# Tuning a minibinder against a Daphnia nucleoplasmin-like domain

The surface covered by this binder is built mostly from β-strands, with aliphatic and aromatic side chains lying among charged and polar ones. It belongs to a nucleoplasmin-like domain-containing protein from Daphnia, and a 69-residue minibinder meets it with an N-terminal loop and two helices. Every structure and outcome here is predicted, and none comes from measurement.

Target sequence: MQACPSDRSFWGMAIQPGIKHSFTVERPLHVSKATIDIRSIMKKNAAVTSLLVDSEDYKEIVLCNLYMTQGLTCPSNYKSLKPEADLNLYFKAGQKITFFSAKHVSSESGLKEAVIHLSGYQL

Starting binder: QPIDLQEIVANLPGDPAAIRGFASFLVENAEQFGPEAERAIDDVERKFRDKYSPEELEDIVGPPRRALQ

In silico complex, binder last:
Amino acid sequence: MQACPSDRSFWGMAIQPGIKHSFTVERPLHVSKATIDIRSIMKKNAAVTSLLVDSEDYKEIVLCNLYMTQGLTCPSNYKSLKPEADLNLYFKAGQKITFFSAKHVSSESGLKEAVIHLSGYQL
Amino acid sequence: QPIDLQEIVANLPGDPAAIRGFASFLVENAEQFGPEAERAIDDVERKFRDKYSPEELEDIVGPPRRALQ
Repeated sequence: MQACPSDRSFWGMAIQPGIKHSFTVERPLHVSKATIDIRSIMKKNAAVTSLLVDSEDYKEIVLCNLYMTQGLTCPSNYKSLKPEADLNLYFKAGQKITFFSAKHVSSESGLKEAVIHLSGYQL
Repeated sequence: QPIDLQEIVANLPGDPAAIRGFASFLVENAEQFGPEAERAIDDVERKFRDKYSPEELEDIVGPPRRALQ
């Protein structure tokens, strides 16, 4: 016997560069995955973009680093790709959360941060 | 796939505030991480043993480790 499927609802949020996205969790929240929005990057190259989280008891925790580069400057074509990461984090009702992104310190100068889509569900 | 705590440790800055913040993150999420949280503390100690004395590391991660046990 499975729990009723209607006990869960889809949850999603887009994290824009330079903007802190703060909210209070109203229902237990599962943040399942972070994914680069490929439309937000120019020429299919983006800076290494860190996804970070603040809460009351912790600040600036890097949850993942996402990147998408296409290197065609050598005889072999290669790509450096991590366009998504599994997070699978639960947050409690009442918890105050801020998601934001930052350019990873190792990123090449001149590359832009990507928009990151967070997806998951609420109970 | 659970969140990759090893990747987080690999990118963790070595200043004490960053380490304490990560340890707090582990304690706050201890139920969902189970034994992985304490292993992540062990990984932090291993990563920074050349930067801090054992006494300094104990001051930073000792209390969080005990909270996880």

At the start, binder F25 rests against target Y58, I61, L63 and L89, while binder I3 lies against target L63, L87 and L89. Each variant is compared with the parent sequence, meaning the best design so far. All mutations are in the binder.

## 1. I8→F + E28→D

This variant comes out far behind in the prediction. In the parent sequence, I8 grazes target V62 and L63, and E28 leans on target Y58, close to the negative charge of D57. Phenylalanine adds bulk, while aspartate keeps the charge on a shorter arm. Either could spoil the fit, but the variant cannot be placed reliably, so its contacts are unknown.

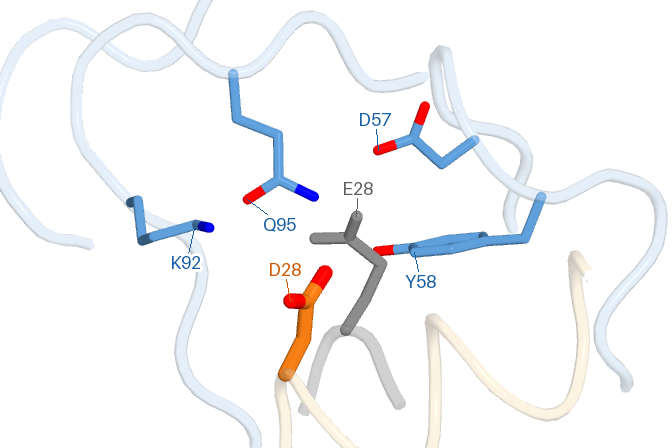
E28→D is shown with target D57, Y58, K92 and Q95, with the old side chain gray, the new one orange and target residues blue. These views use one predicted model apiece and draw its polar contacts as dashes; the description keeps to bonds found in a majority of the models.

## 2. S24→K + Q32→M

The pair underperforms badly in silico. Both positions are on helix 2, where S24 touches target D57, and Q32 lies against target L89 and Y90 while hydrogen-bonding to the Y90 backbone. Lysine near an aspartate looks attractive, but methionine lacks glutamine's hydrogen-bonding amide. No dependable binding mode emerges to show which change matters.

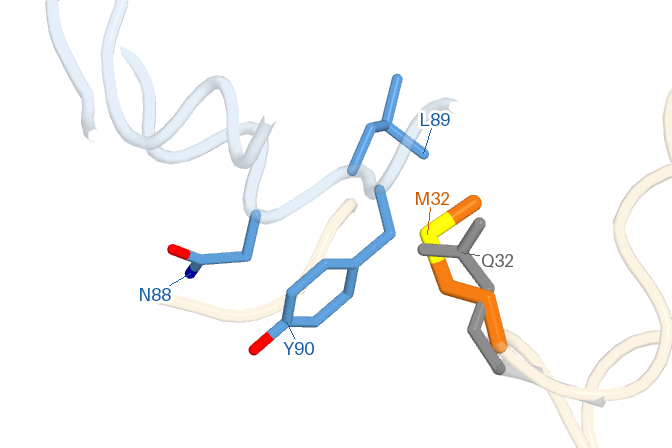
Q32→M is overlaid on the parent pose beside target N88, L89 and Y90.

## 3. N11→Q + F22→S

These mutations are predicted to destabilize the complex greatly. The original contacts are faint: N11 brushes target N65 and H104, and F22 brushes target I61. They do not explain so large a loss, and the variant's placement is uncertain. Replacing a large ring with serine might disturb the binder's own packing.

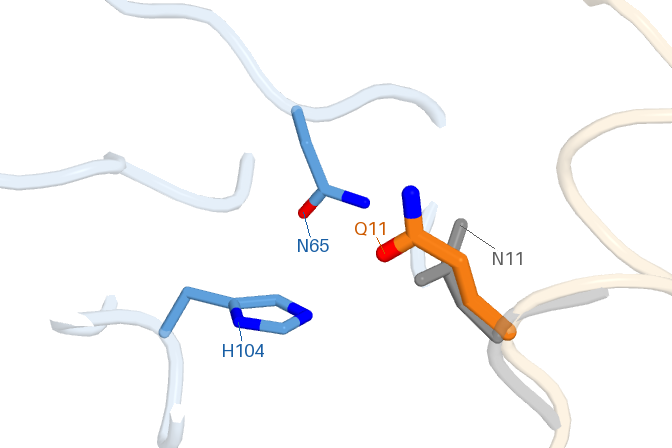
N11→Q is superimposed on the parent pose near target N65 and H104.

## 4. E7→R + F22→Q

The prediction puts this variant far behind. E7, on helix 1, forms a salt bridge with target K82, so arginine would bring like charges together. Glutamine meanwhile puts a polar group near the hydrophobic target I61. Both are plausible costs, though there is no trustworthy model of the new interface.

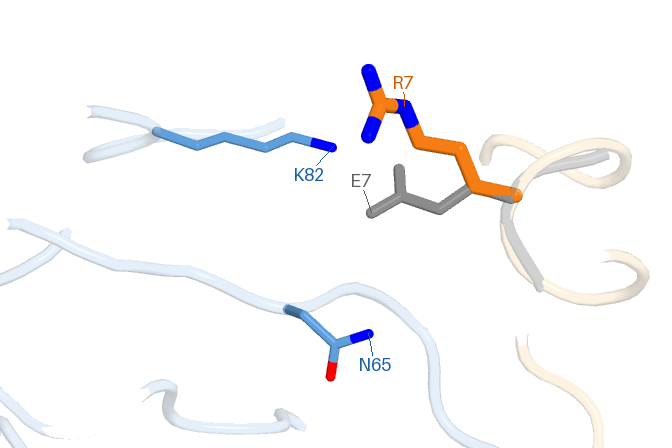
E7→R is laid onto the parent pose with target N65 and K82.

## 5. Q1→L + F25→Y

In silico, this combination underperforms by a wide margin. Q1 touches target D86 and bonds to target N88 through its backbone, which leucine could also do. Tyrosine adds a hydroxyl to the ring that sits among target Y58, I61, L63 and L89. Burying a hydroxyl without a partner is costly, which makes it a suspect, but the variant has no clear docking position to confirm this.

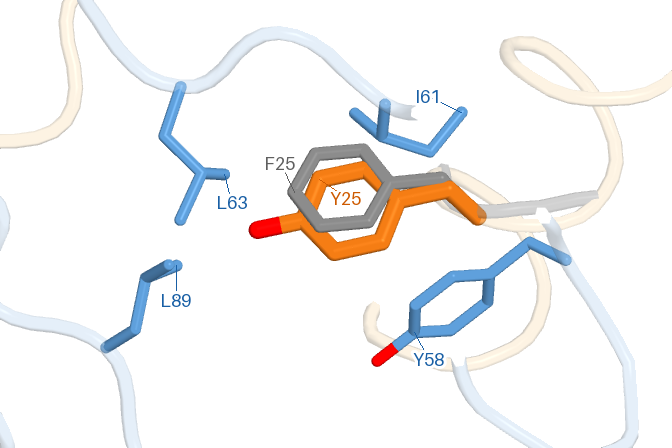
F25→Y is overlaid on the parent pose among target Y58, I61, L63 and L89.

## 6. G21→S + F22→W

This variant comes out far ahead in the prediction and becomes the parent sequence. G21 only skims target Y58 and I61, whereas S21 hydrogen-bonds to the backbone of target K59. W22, like the phenylalanine before it, makes marginal contact with target I61.

A short hydroxyl side chain suits an exposed backbone group on a strand, because it can bond without needing much room. The new bond is a plausible source of the gain, although the tryptophan arrives with it and may contribute.

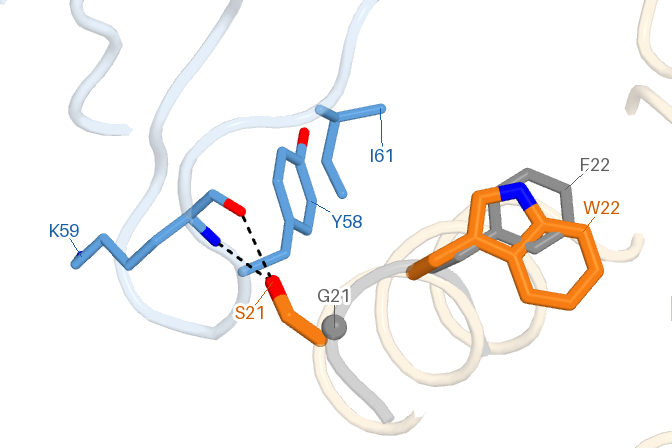
G21→S + F22→W is shown beside target Y58, K59 and I61.

## 7. P2→N + W22→F + F25→Y

Together, these changes are predicted to destabilize the complex severely. P2 lightly touches target D86, L87 and N88, and replacing it may loosen the loop. Position 22 returns to phenylalanine, and position 25 again brings a hydroxyl to the hydrophobic patch. As in variant 5, no reliable arrangement is found, which adds to the suspicion of tyrosine without isolating it.

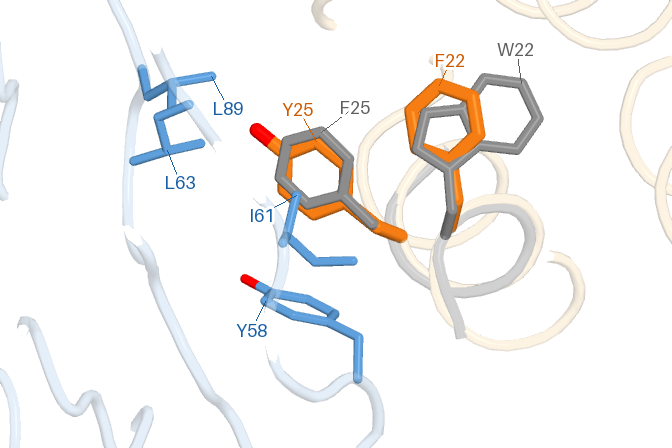
F25→Y + W22→F is superimposed on the parent pose with target Y58, I61, L63 and L89.

## 8. A10→E + N11→S + D15→T

This variant outperforms the parent sequence in silico, and all three mutations are carried forward. N11 hydrogen-bonds to target H104 in the parent, while the shorter S11 bonds to target N65. That switch may seat helix 1 better against the strand. Positions 10 and 15 have no persistent target contact before or after, so any contribution from them is probably indirect.

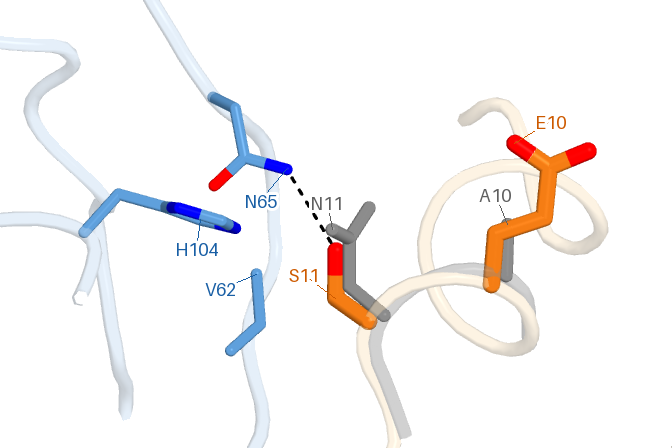
N11→S + A10→E is shown with target V62, N65 and H104.

## 9. P16→E + W22→V

The pair comes out ahead in the prediction and joins the parent sequence. W22 by now rests against target I61, and valine keeps that contact with much less bulk. Position 16 has no lasting target contact as either residue, though exchanging proline could alter helix 2.

Helix 1 also responds: binder E7 gains contact with target C64 and a hydrogen bond to N65, while binder I8 loses its contact with target V62. The benefit may therefore come from a small resettling across the interface.

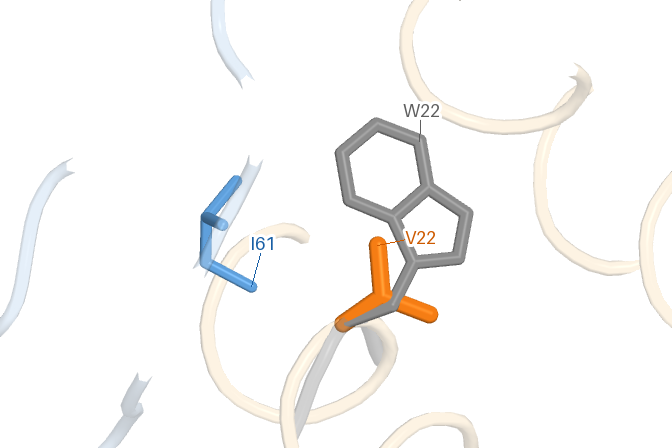
W22→V is shown next to target I61.

## 10. S21→V + N29→G

A large destabilization is predicted for this variant. Valine cannot make the side-chain hydrogen bond from S21 to the target K59 backbone. N29 only grazes target Y58 and Y90, but glycine tends to weaken a helix. The binder has no convincing placement, and either a lost bond or a floppier helix could be responsible.

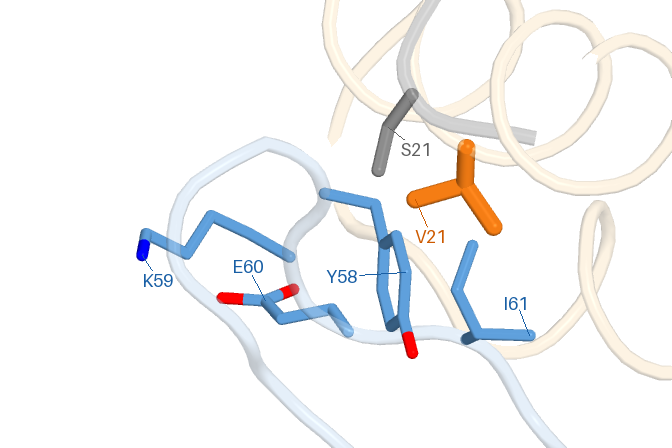
S21→V is laid onto the parent pose near target Y58, K59, E60 and I61.

## 11. P2→D + T15→S

This variant underperforms heavily in silico. Where P2 only brushes the target, D2 hydrogen-bonds to target N88. Binder S24 and Q32 also gain bonds to the backbones of target D57 and N88, respectively, and position 15 still makes no regular contact.

However, binder Q1 loses its backbone hydrogen bonds to target D86 and N88. Proline may hold the loop in a shape that supports them. Whatever the cause, new hydrogen bonds do not guarantee a better prediction.

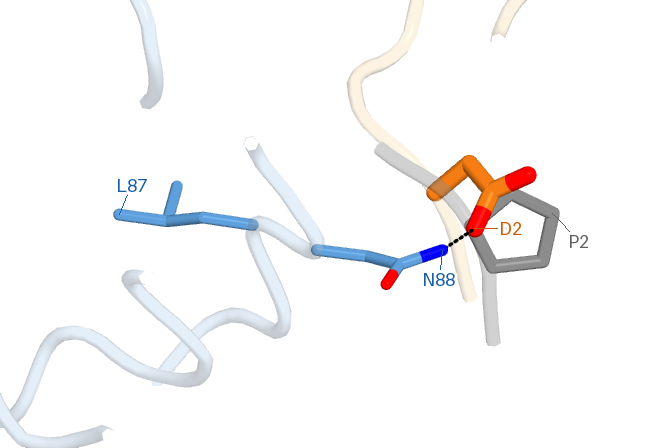
P2→D is shown beside target L87 and N88.

## 12. E7→A + E28→A

The double alanine variant comes out about level in the prediction, and the parent sequence is kept. A7 gives up the salt bridge to target K82, the hydrogen bonds to N65 and the contact with C64. A28 still touches target Y58, losing both a hydrogen bond to Q95 and the charge repulsion with D57. Binder Q1 also loses its backbone bond to target D86.

Polar contacts compete with water, so they may be worth less than they appear. Alternatively, relief at position 28 may offset a loss at position 7.

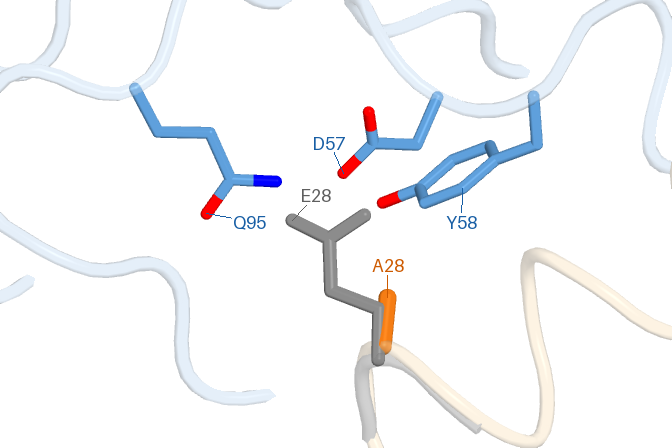
E28→A is shown with target D57, Y58 and Q95.

## 13. E7→Q + F33→L

These mutations leave the variant far behind in the prediction. The binder shifts on the target, and Q7 trades the glutamate's contacts for a glancing touch on target S109. L33 fails to keep the contact that F33 makes with target L89, and binder Q1 loses its backbone bond to target D86. Since variant 12 tolerates losing E7, the missing ring is a reasonable suspect, though glutamine could carry its own cost.

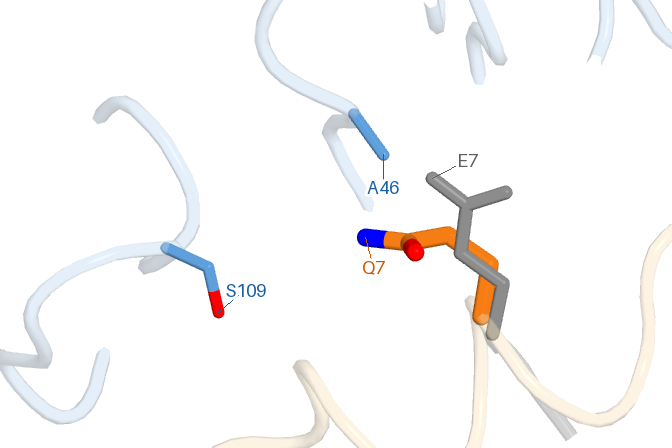
E7→Q is shown near target A46 and S109, with the parent binder laid onto the new pose.

## 14. E7→Y + F25→R

This pair is predicted to destabilize the complex strongly. Tyrosine removes the charge that pairs with target K82, and arginine brings a charge to the patch formed by target Y58, I61, L63 and L89. The new contacts cannot be modelled with confidence, but arginine seems poorly suited to such a nonpolar site.

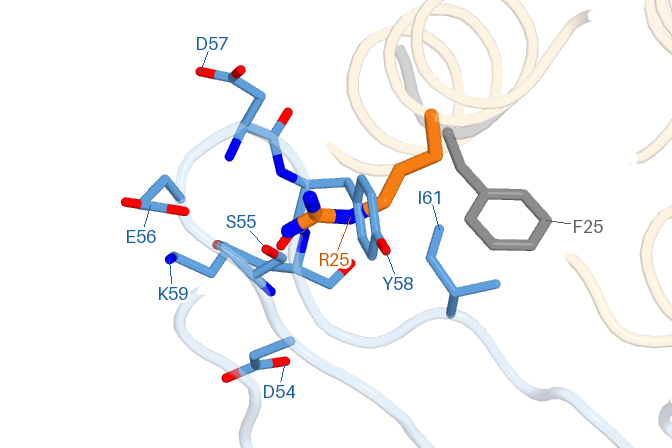
F25→R is overlaid on the parent pose near target residues including D57, Y58, K59 and I61.

## 15. S11→T + F25→V + E28→R

The triple mutant greatly underperforms in silico. S11 touches target V62 and bonds to N65, and threonine adds a methyl group there. Valine keeps position 25 hydrophobic but is probably too short to span the patch. Arginine at position 28 could pair with target D57, yet any such benefit fails to rescue a variant whose position on the target is unresolved.

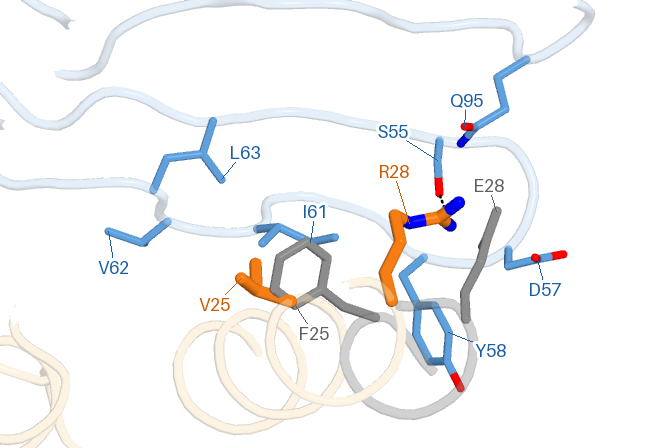
F25→V + E28→R is shown with target residues including D57, Y58, I61, L63 and Q95.

## 16. I3→E + E7→T

In the prediction, this variant falls far behind. I3 nestles against target L63, L87 and L89, and its backbone hydrogen-bonds to that of L87. Glutamate would push a charge among those leucines, while threonine at position 7 cannot form the salt bridge to target K82. No reliable complex emerges, but variant 12 suggests that position 3 is the likelier problem.

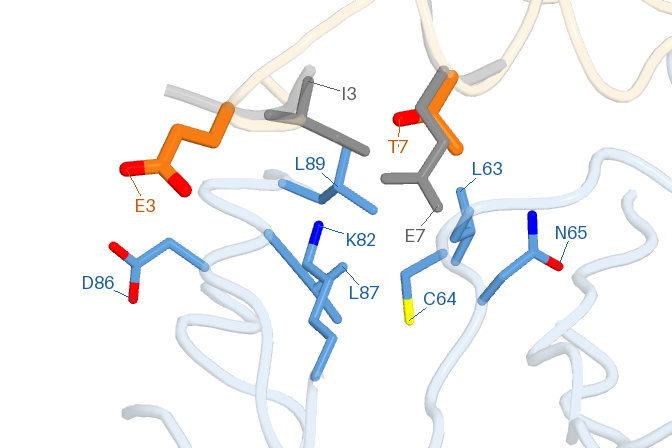
I3→E + E7→T is shown with target residues including L63, N65, K82, L87 and L89.

## What the target asks of a binder

The best design overall is variant 9, which comes out far ahead of the start in the prediction. It carries A10→E + N11→S + D15→T + P16→E + G21→S + F22→V.

Final binder: QPIDLQEIVESLPGTEAAIRSVASFLVENAEQFGPEAERAIDDVERKFRDKYSPEELEDIVGPPRRALQ

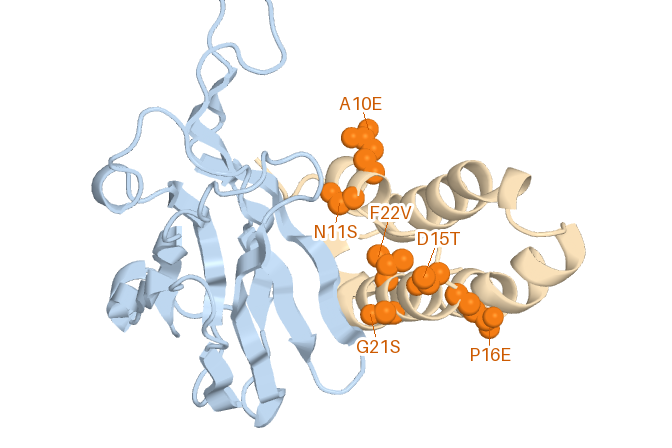
The whole final complex is shown with the target pale blue, the binder pale orange and the side chains that differ from the start as orange spheres.

Every variant changes several positions, so preferences at single sites remain inferences. The predictions favor a hydrophobic center, with I3 against the target's leucines, F25 across target Y58, I61, L63 and L89, and F33 on target L89. Beside it, V22 covers target I61 and I8 meets target L63.

Around that center, they favor small hydrogen-bonding side chains, with S21 reaching the target K59 backbone and S11 reaching target N65. They also favor keeping the bond from Q32 to the target Y90 backbone, and a proline-containing N-terminal loop whose backbone bonds to target D86, L87 and N88. Binder E7 and E28 appear more negotiable, at least when both become alanine.

The changes to avoid, on these predictions, are charge at positions 3 and 25, an added hydroxyl at 25, smaller side chains at 25 and 33, polar residues at 22, and mutations that give up the hydrogen bond from S21 or loosen the N-terminal loop.